# Editing a minibinder against a tautomerase cis-CaaD-like protein

The starting design was a helical minibinder of 63 residues that rested its second and fourth helices against its target, a tautomerase cis-CaaD-like domain-containing protein from Opisthokonta. All structures and binding outcomes described here were computed rather than measured.

Target sequence: MPLHRFYYAKGIFSAQDKQEISERITKIYTSGGLPAFYVIVVFNEVPSDSIMIGGKPATNFVRVVSQHLARTMDTYERKQTVLNALEAAFGPYVKDRGLDWEIHIEEHSRDTWRLNGLNPPLPNTDAEKLWAKENRPSPFEQSKI

Starting binder sequence: SKKEAAEFIKKYFKEKFGDDEDTLFVQEAIAEQFKSIEEAKKFLKENNIDSKEKFKEYWREFI

Predicted structure:
Amino acid sequence: MPLHRFYYAKGIFSAQDKQEISERITKIYTSGGLPAFYVIVVFNEVPSDSIMIGGKPATNFVRVVSQHLARTMDTYERKQTVLNALEAAFGPYVKDRGLDWEIHIEEHSRDTWRLNGLNPPLPNTDAEKLWAKENRPSPFEQSKI
Amino acid sequence: SKKEAAEFIKKYFKEKFGDDEDTLFVQEAIAEQFKSIEEAKKFLKENNIDSKEKFKEYWREFI
């Protein structure tokens, strides 16, 4: 499940900004047939003195951590393409407003992933397609690898 | 050039998929990765990107 964590000082994002960023990020993953409900975006707003860079408050900075489960990007170019898509999704709300940002992507094993007690379906299976179509998890049988 | 490659492949996507707002961000991100029109053409051929379904299958491998 793609989890995106935004960390920033109070006042950077409005409620509408958060809605729009979340929708744009969701489109990146649903464009590949992933269920929309897989995409989680958390906005971690902190007091202005609670985000520090080089020992100083950083009120014009957005830190983004993208956590991808059960997926690996196997080339430098594929990694850059995913980063470009993510930056394009939030860029109007960060770069275009003159803010600094830093993003990285973490890749995590599917073997330690559960959603409502289920280990989610393998890529491009009938169960994954059903979860995408219904936009909810449902019981299924998965062959062991 | 990189700019020419991006314009070429965005035109190709529009001609093949129409105006597909659901995949627009991914299309733009892909378009930024080529240095020349020849690289973009090679990419499309090697990945069999001749339909919206094939484009979505290609992107699925990244995410």
């Amino acid at each position: 499940m793609p989890l995106h964590r935004f960390y920033y000082a109070k006042g950077i994002f409005s409620a509408q900004d958060k809605q729009e960023i979340s929708e744009r990020i969701t489109k990146i993953y649903t464009s590949g047939g992933l269920p929309a409900f897989y995409v989680i975006v958390v906005f971690n707003e902190v007091p202005s003195d609670s985000i520090m860079i080089g020992g100083k408050p950083a009120t014009n900075f957005v830190r983004v951590v993208s956590q991808h489960l059960a997926r690996t990007m196997d080339t430098y170019e594929r990694k850059q393409t995913v980063l470009n898509a993510l930056e394009a999704a939030f860029g109007p709300y960060v770069k275009d407003r003159g803010l600094d940002w830093e993003i990285h992507i973490e890749e995590h094993s599917r073997d330690t992933w559960r959603l409502n007690g289920l280990n989610p379906p393998l890529p491009n299976t009938d169960a994954e397609k059903l979860w995408a179509k219904e936009n909810r998890p449902s019981p299924f049988e998965q062959s062991k690898i | 050039s990189k700019k020419e490659a991006a314009e070429f492949i965005k035109k190709y996507f529009k001609e093949k998929f129409g105006d597909d707002e659901d995949t627009l961000f991914v299309q733009e991100a892909i378009a930024e990765q080529f240095k020349s029109i020849e690289e973009a053409k090679k990419f499309l051929k090697e990945n069999n990107i001749d339909s919206k379904e094939k484009f979505k299958e290609y992107w699925r491998e990244f995410i």

On binder helix 2, F25 and V26 lay against target R24, K27 and I28, while A29 and Q33 met target T81, N84 and A85. In the preceding loop, D22 and T23 touched target S31.

On binder helix 4, W59 spanned both of these target helices and hydrogen-bonded to the backbone of target I28. Binder R60 formed a salt bridge with target E128, F62 lay against target R78, T81 and V82, and the terminal I63 met target Y29 and L34. Each mutant was made from, and compared with, the best design so far, called the reference.

## T23S

The T23S mutant's predicted grip on the target was far tighter than before. Threonine had packed against target S31, which serine, one methyl group smaller, only grazed. Binder D22 and W59 also lost contacts with that residue, while F25 gained target A88 and A89, and F62 gained target M73. The smaller side chain may have let the aromatic residues settle more favorably. This mutant became the reference.

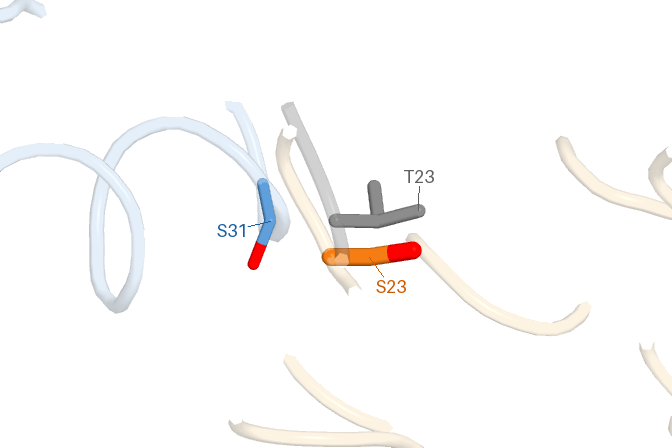
T23S beside target S31, with the old side chain in gray, the new one in orange and the target in blue. The close-ups each come from a single predicted structure, whose polar contacts are dashed; the discussion ignores those that don't recur across predictions.

## F25I + R60K + E61L + F62L

The F25I + R60K + E61L + F62L edits were predicted to compromise affinity severely. Lysine at binder position 60 kept the positive charge but lost the salt bridge to target E128 and the packing against target L34 and P123. Binder L61 could not pair with target R78 as glutamate had, I25 lost target A88, and L62 lost target M73. The broken salt bridges plausibly mattered, although no edit could be blamed alone. The reference was kept.

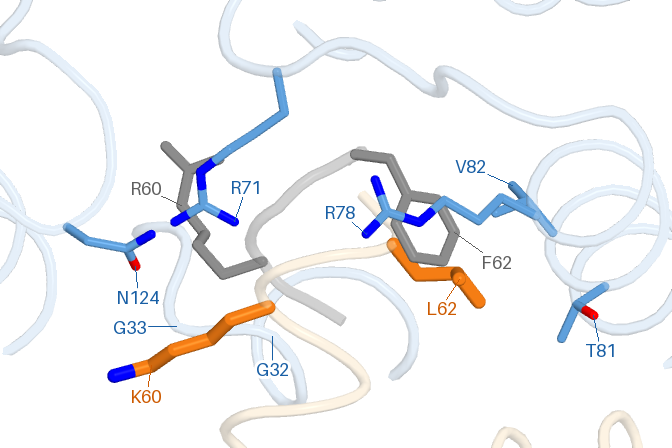
R60K and F62L among target residues including G32, R71, R78, T81 and V82.

## V26M + Q33A + Y58L + R60L

Predicted binding with V26M + Q33A + Y58L + R60L worsened greatly. Binder position 26 shifted from target I28 to S31, A33 lacked glutamine's hydrogen bond to target T81, and position 58 gave up a marginal contact with target R78. Binder L60 packed along target G32, G33, L34 and R71 but had no charge to offer target E128. The new contacts apparently did not repay these losses, and the edits were dropped.

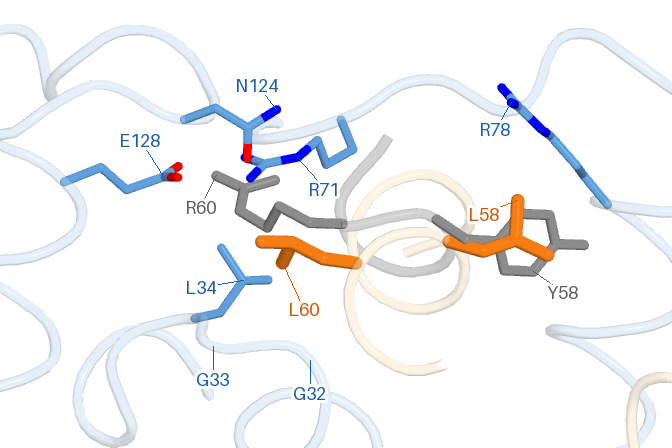
R60L and Y58L with target residues including G32, L34, R71, R78 and E128.

## K56R + R60F + E61D + I63T

Compared with the reference, the binder carrying K56R + R60F + E61D + I63T showed a large loss of predicted affinity. The old residues had touched target Y29, S31, G32 and L34, among others, and supplied the salt bridges to target E128 and R78. The mutant could not be placed reliably on the target, so there were no new contacts to explain the loss. The reference stood.

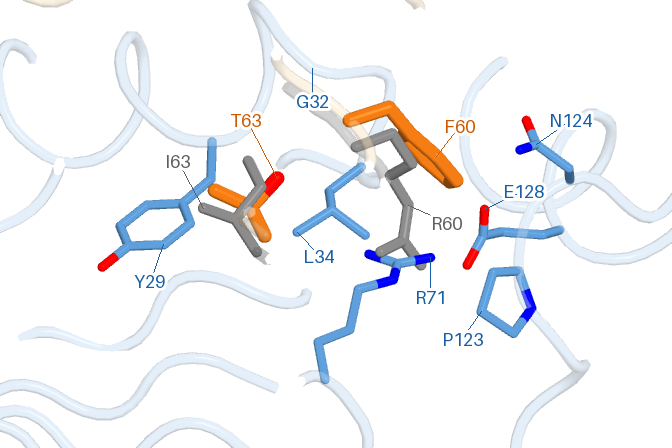
R60F and I63T with target residues including Y29, L34, R71 and E128.

## F62I

The F62I mutant's modelled grip was looser than before. The phenylalanine ring had reached target M73, R78 and V82, whereas the shorter, branched isoleucine kept only R78. Binder A29 also lost its packing against target N84. Reduced nonpolar contact was the likely cost, and the edit was not kept.

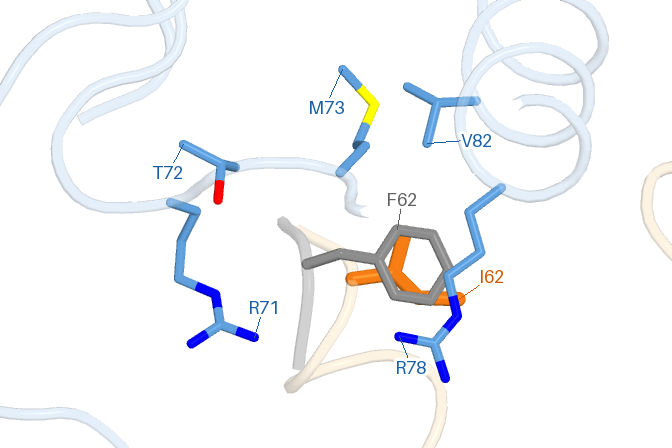
F62I beside target R71, T72, M73, R78 and V82.

## D22E + A29G + Q33N + K56R

The D22E + A29G + Q33N + K56R edits boosted predicted affinity. Binder E22 packed against target S31, which aspartate had only brushed. Glycine at position 29 traded alanine's packing for a backbone hydrogen bond with target N84, and N33 hydrogen-bonded to both target T81 and N84, where glutamine had bonded only to T81. Binder R56 kept lysine's contact with target G32 but not with S31.

Binder E28 and E32 also gained packing against target A88 and N84, respectively, suggesting that smaller side chains let helix 2 approach more closely. The credit belonged to the group, and all four edits joined T23S in the new reference.

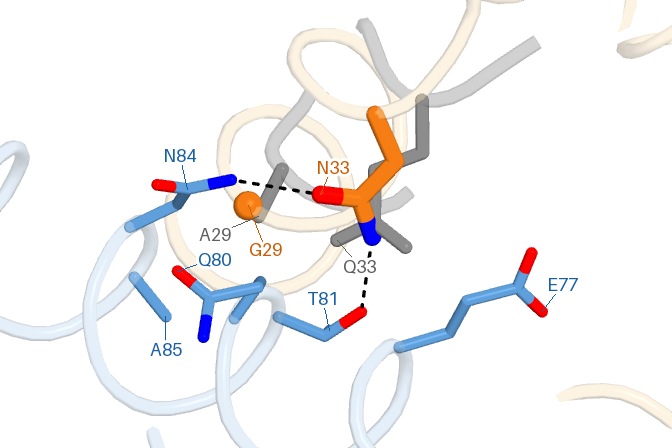
Q33N and A29G facing target E77, Q80, T81, N84 and A85.

## R56Q

Predicted binding with R56Q held about level. Glutamine lay against target G32 as arginine had, and binder E22 gained a hydrogen bond to target T30. A positive charge therefore seemed unnecessary at position 56. With no clear gain, the reference kept arginine.

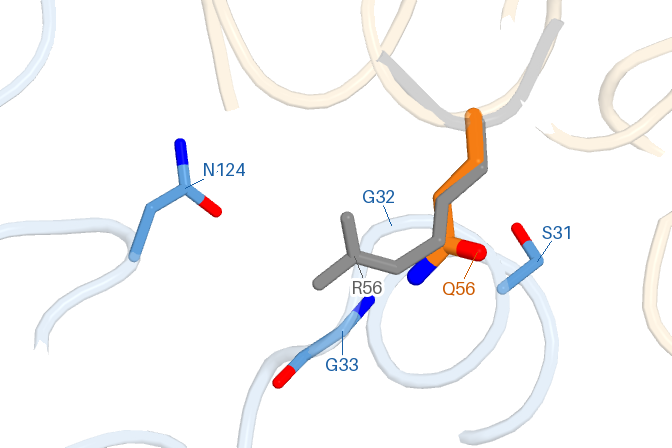
R56Q near target S31, G32, G33 and N124.

## F25K

Relative to the reference, the binder carrying F25K showed a loss of computed affinity. Lysine still touched target I28, A88 and A89, but it placed a positive charge near target R24, against which the ring had packed. Repulsion and the loss of the ring probably outweighed binder E22's new contacts with target K27 and T30. Phenylalanine was retained.

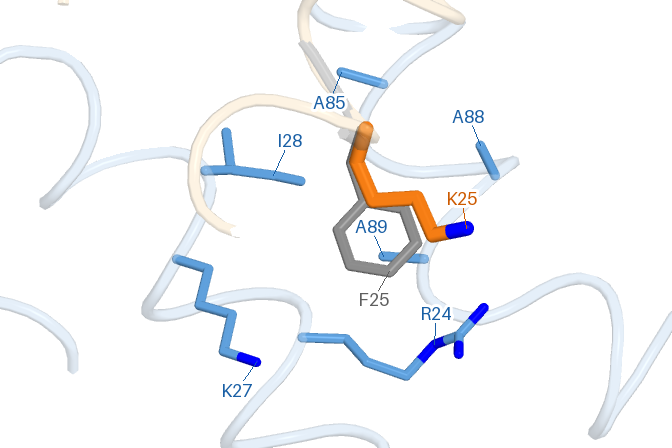
F25K among target R24, K27, I28, A85, A88 and A89.

## R56L

The R56L mutant's predicted grip was far looser than before. Leucine lost the contact with target G32 and only skimmed target S31. Packing also disappeared between binder E22 and target S31, binder W59 and target I28, and binder R60 and target L34. Since neutral glutamine had been tolerated, leucine's branched, nonpolar shape was a likelier cause than the missing charge. The edit was discarded.

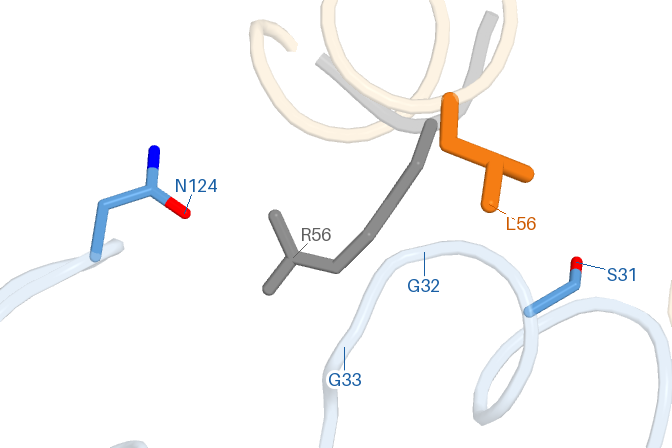
R56L near target S31, G32, G33 and N124.

## V26T

The V26T edit compromised predicted affinity. Threonine resembles valine in shape but replaces a methyl group with a hydroxyl. It gained a hydrogen bond to target S31 and lost valine's packing against target I28. The exchange was probably poor because a hydroxyl must shed bound water to enter an interface. Valine stayed.

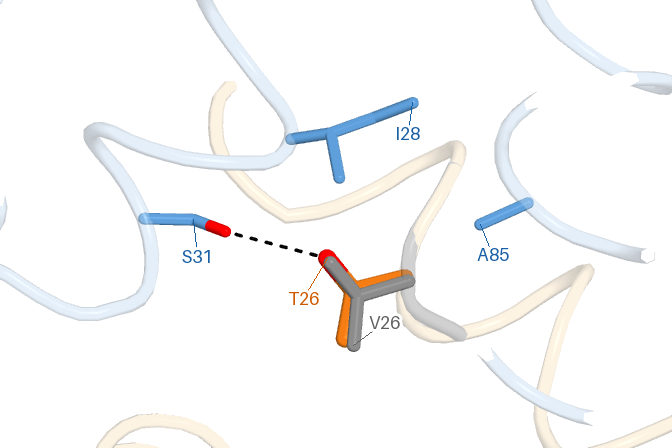
V26T beside target I28, S31 and A85.

## R60V

Computed binding with R60V worsened sharply. Valine kept contact with target G32 but lost target L34, P123 and the salt bridge to E128. Nearby, binder R56, E61 and F62 also lost contacts. This single edit indicated that arginine's reach and charge were worth more than any repulsion from neighboring target R71, and the reference was unchanged.

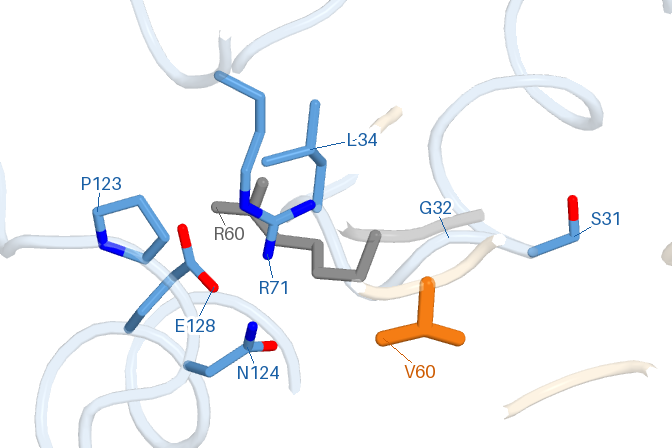
R60V with target residues including G32, L34, R71, P123 and E128.

## E61R

Against the reference, the binder carrying E61R showed a loss of predicted affinity. Glutamate had formed a salt bridge with target R78 and a backbone hydrogen bond with target R71. Arginine lost both and set a like charge beside target R78, which probably explained the decline. The edit was not carried forward.

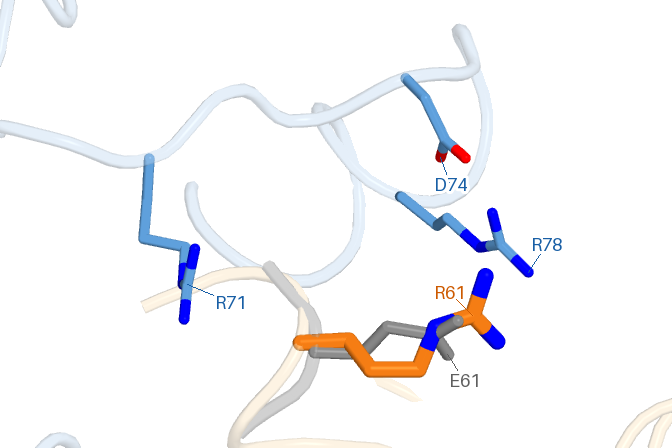
E61R beside target R71, D74 and R78.

## S23H + I30S + R60I + I63W

The S23H + I30S + R60I + I63W mutant's modelled grip was much looser than before. Binder H23 packed against target S31, and position 30 remained at the fringe of target T81. Where I63 had met only target Y29, tryptophan also reached target G32, H68, R71, M73 and V82. However, binder I60 kept only target G32, and W59 lost its packing against target I28 and V82. Broader contact at the terminus apparently could not offset these losses, so the reference stood.

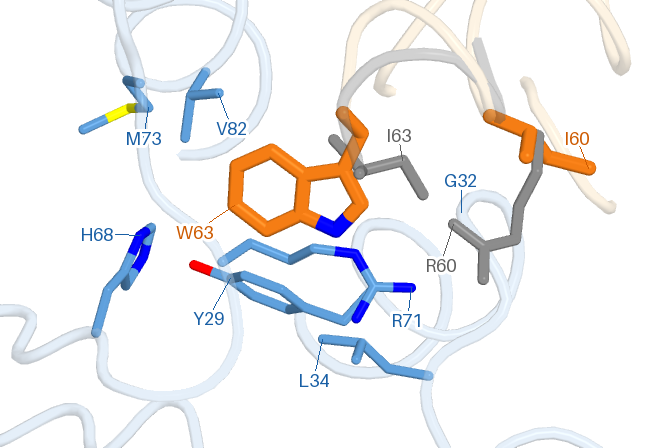
I63W and R60I with target residues including Y29, G32, H68, R71, M73 and V82, with the old binder laid onto the new pose.

## F25Y + G29W + F62M + I63F

The F25Y + G29W + F62M + I63F edits were predicted to compromise affinity. Binder W29 covered target T81, N84, A85 and A88 but lost glycine's backbone hydrogen bond, while F63 added contacts with target L34 and R71. Binder Y25 withdrew from target I28, A88 and A89, V26 left target I28, and M62 lost target M73 and V82. Added bulk may have displaced helix 2, though the effects could not be separated. None of the edits was kept.

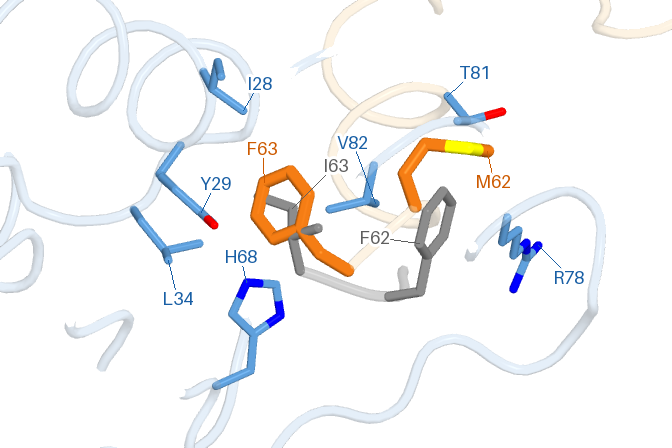
I63F and F62M among target residues including Y29, L34, R78, T81 and V82.

## F62I in the updated reference

Predicted binding with F62I held about steady in the reference that now carried D22E + A29G + Q33N + K56R. Isoleucine again lost target M73 and V82, but this time binder I63 gained packing against target L34. That contact, or the altered helix 2, may have cushioned an edit that had been costly earlier. The reference kept phenylalanine.

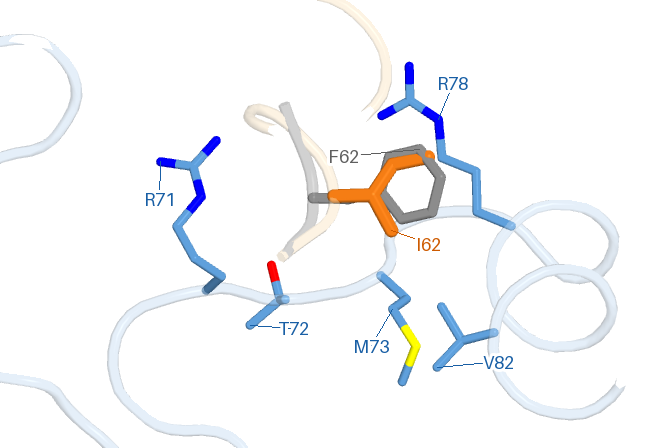
F62I with target R71, T72, M73, R78 and V82.

## E61V

Compared with the reference, the binder carrying E61V showed a large loss of predicted affinity. Valine scarcely reached target R71 and R78, forfeiting both the hydrogen bond and the salt bridge. Binder R60 also lost its packing against target L34 and P123. This disturbance of a neighbor may explain why valine fared worse than the charge reversal had. Glutamate was retained.

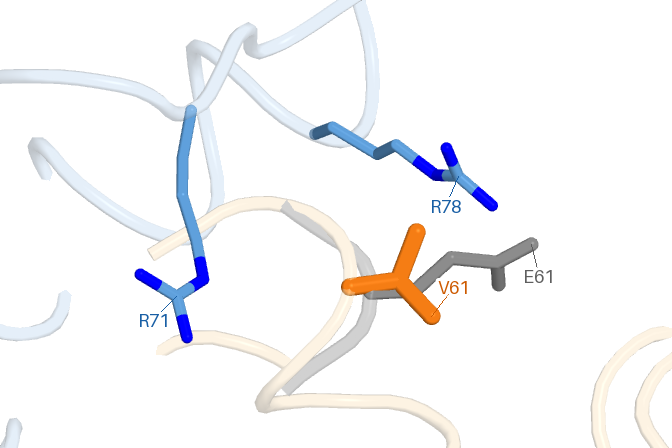
E61V beside target R71 and R78.

## The final design

The best design carried D22E + T23S + A29G + Q33N + K56R. It was predicted to bind far better than the starting design, and its confidently modelled interface also included a salt bridge from binder E21 to target K27.

Final binder sequence: SKKEAAEFIKKYFKEKFGDDEESLFVQEGIAENFKSIEEAKKFLKENNIDSKEKFREYWREFI

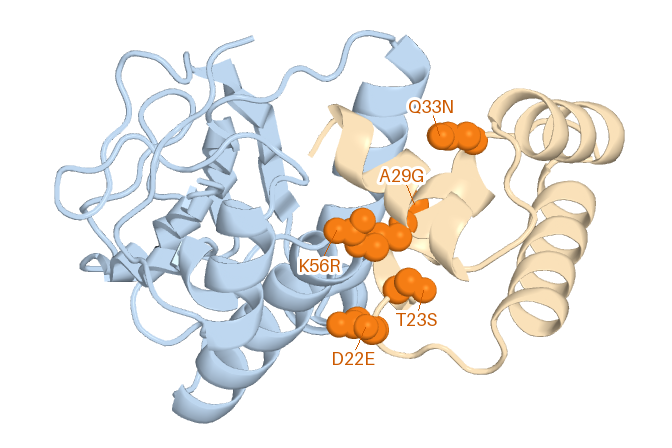
The final complex, with the target in pale blue, the binder in pale orange and the side chains that differ from the start as orange spheres.

## What the target wants from a binder

On binder helix 4, the predictions favored arginine at 60, reaching target L34, P123 and E128, and glutamate at 61, paired with target R78. Every mutant that replaced either fared worse. W59 lay against target I28, T81 and V82, although no edit tested it. Position 56 suited a long polar side chain, arginine or glutamine, while phenylalanine was the safer choice at 62, where tolerance of isoleucine depended on the background.

On binder helix 2, the predictions favored nonpolar F25 and V26 over target I28, with a small serine at 23 in the preceding loop. G29 and N33 suited the surface around target T81 and N84, but were supported only as part of a group of edits.

The predictions argued against a positive charge at binder position 25 or 61, a hydroxyl at 26, and branched nonpolar residues at 56, 60 or 61. Large aromatics at 29 or 63 added contacts, but did not rescue mutants that had given up established packing or a salt bridge.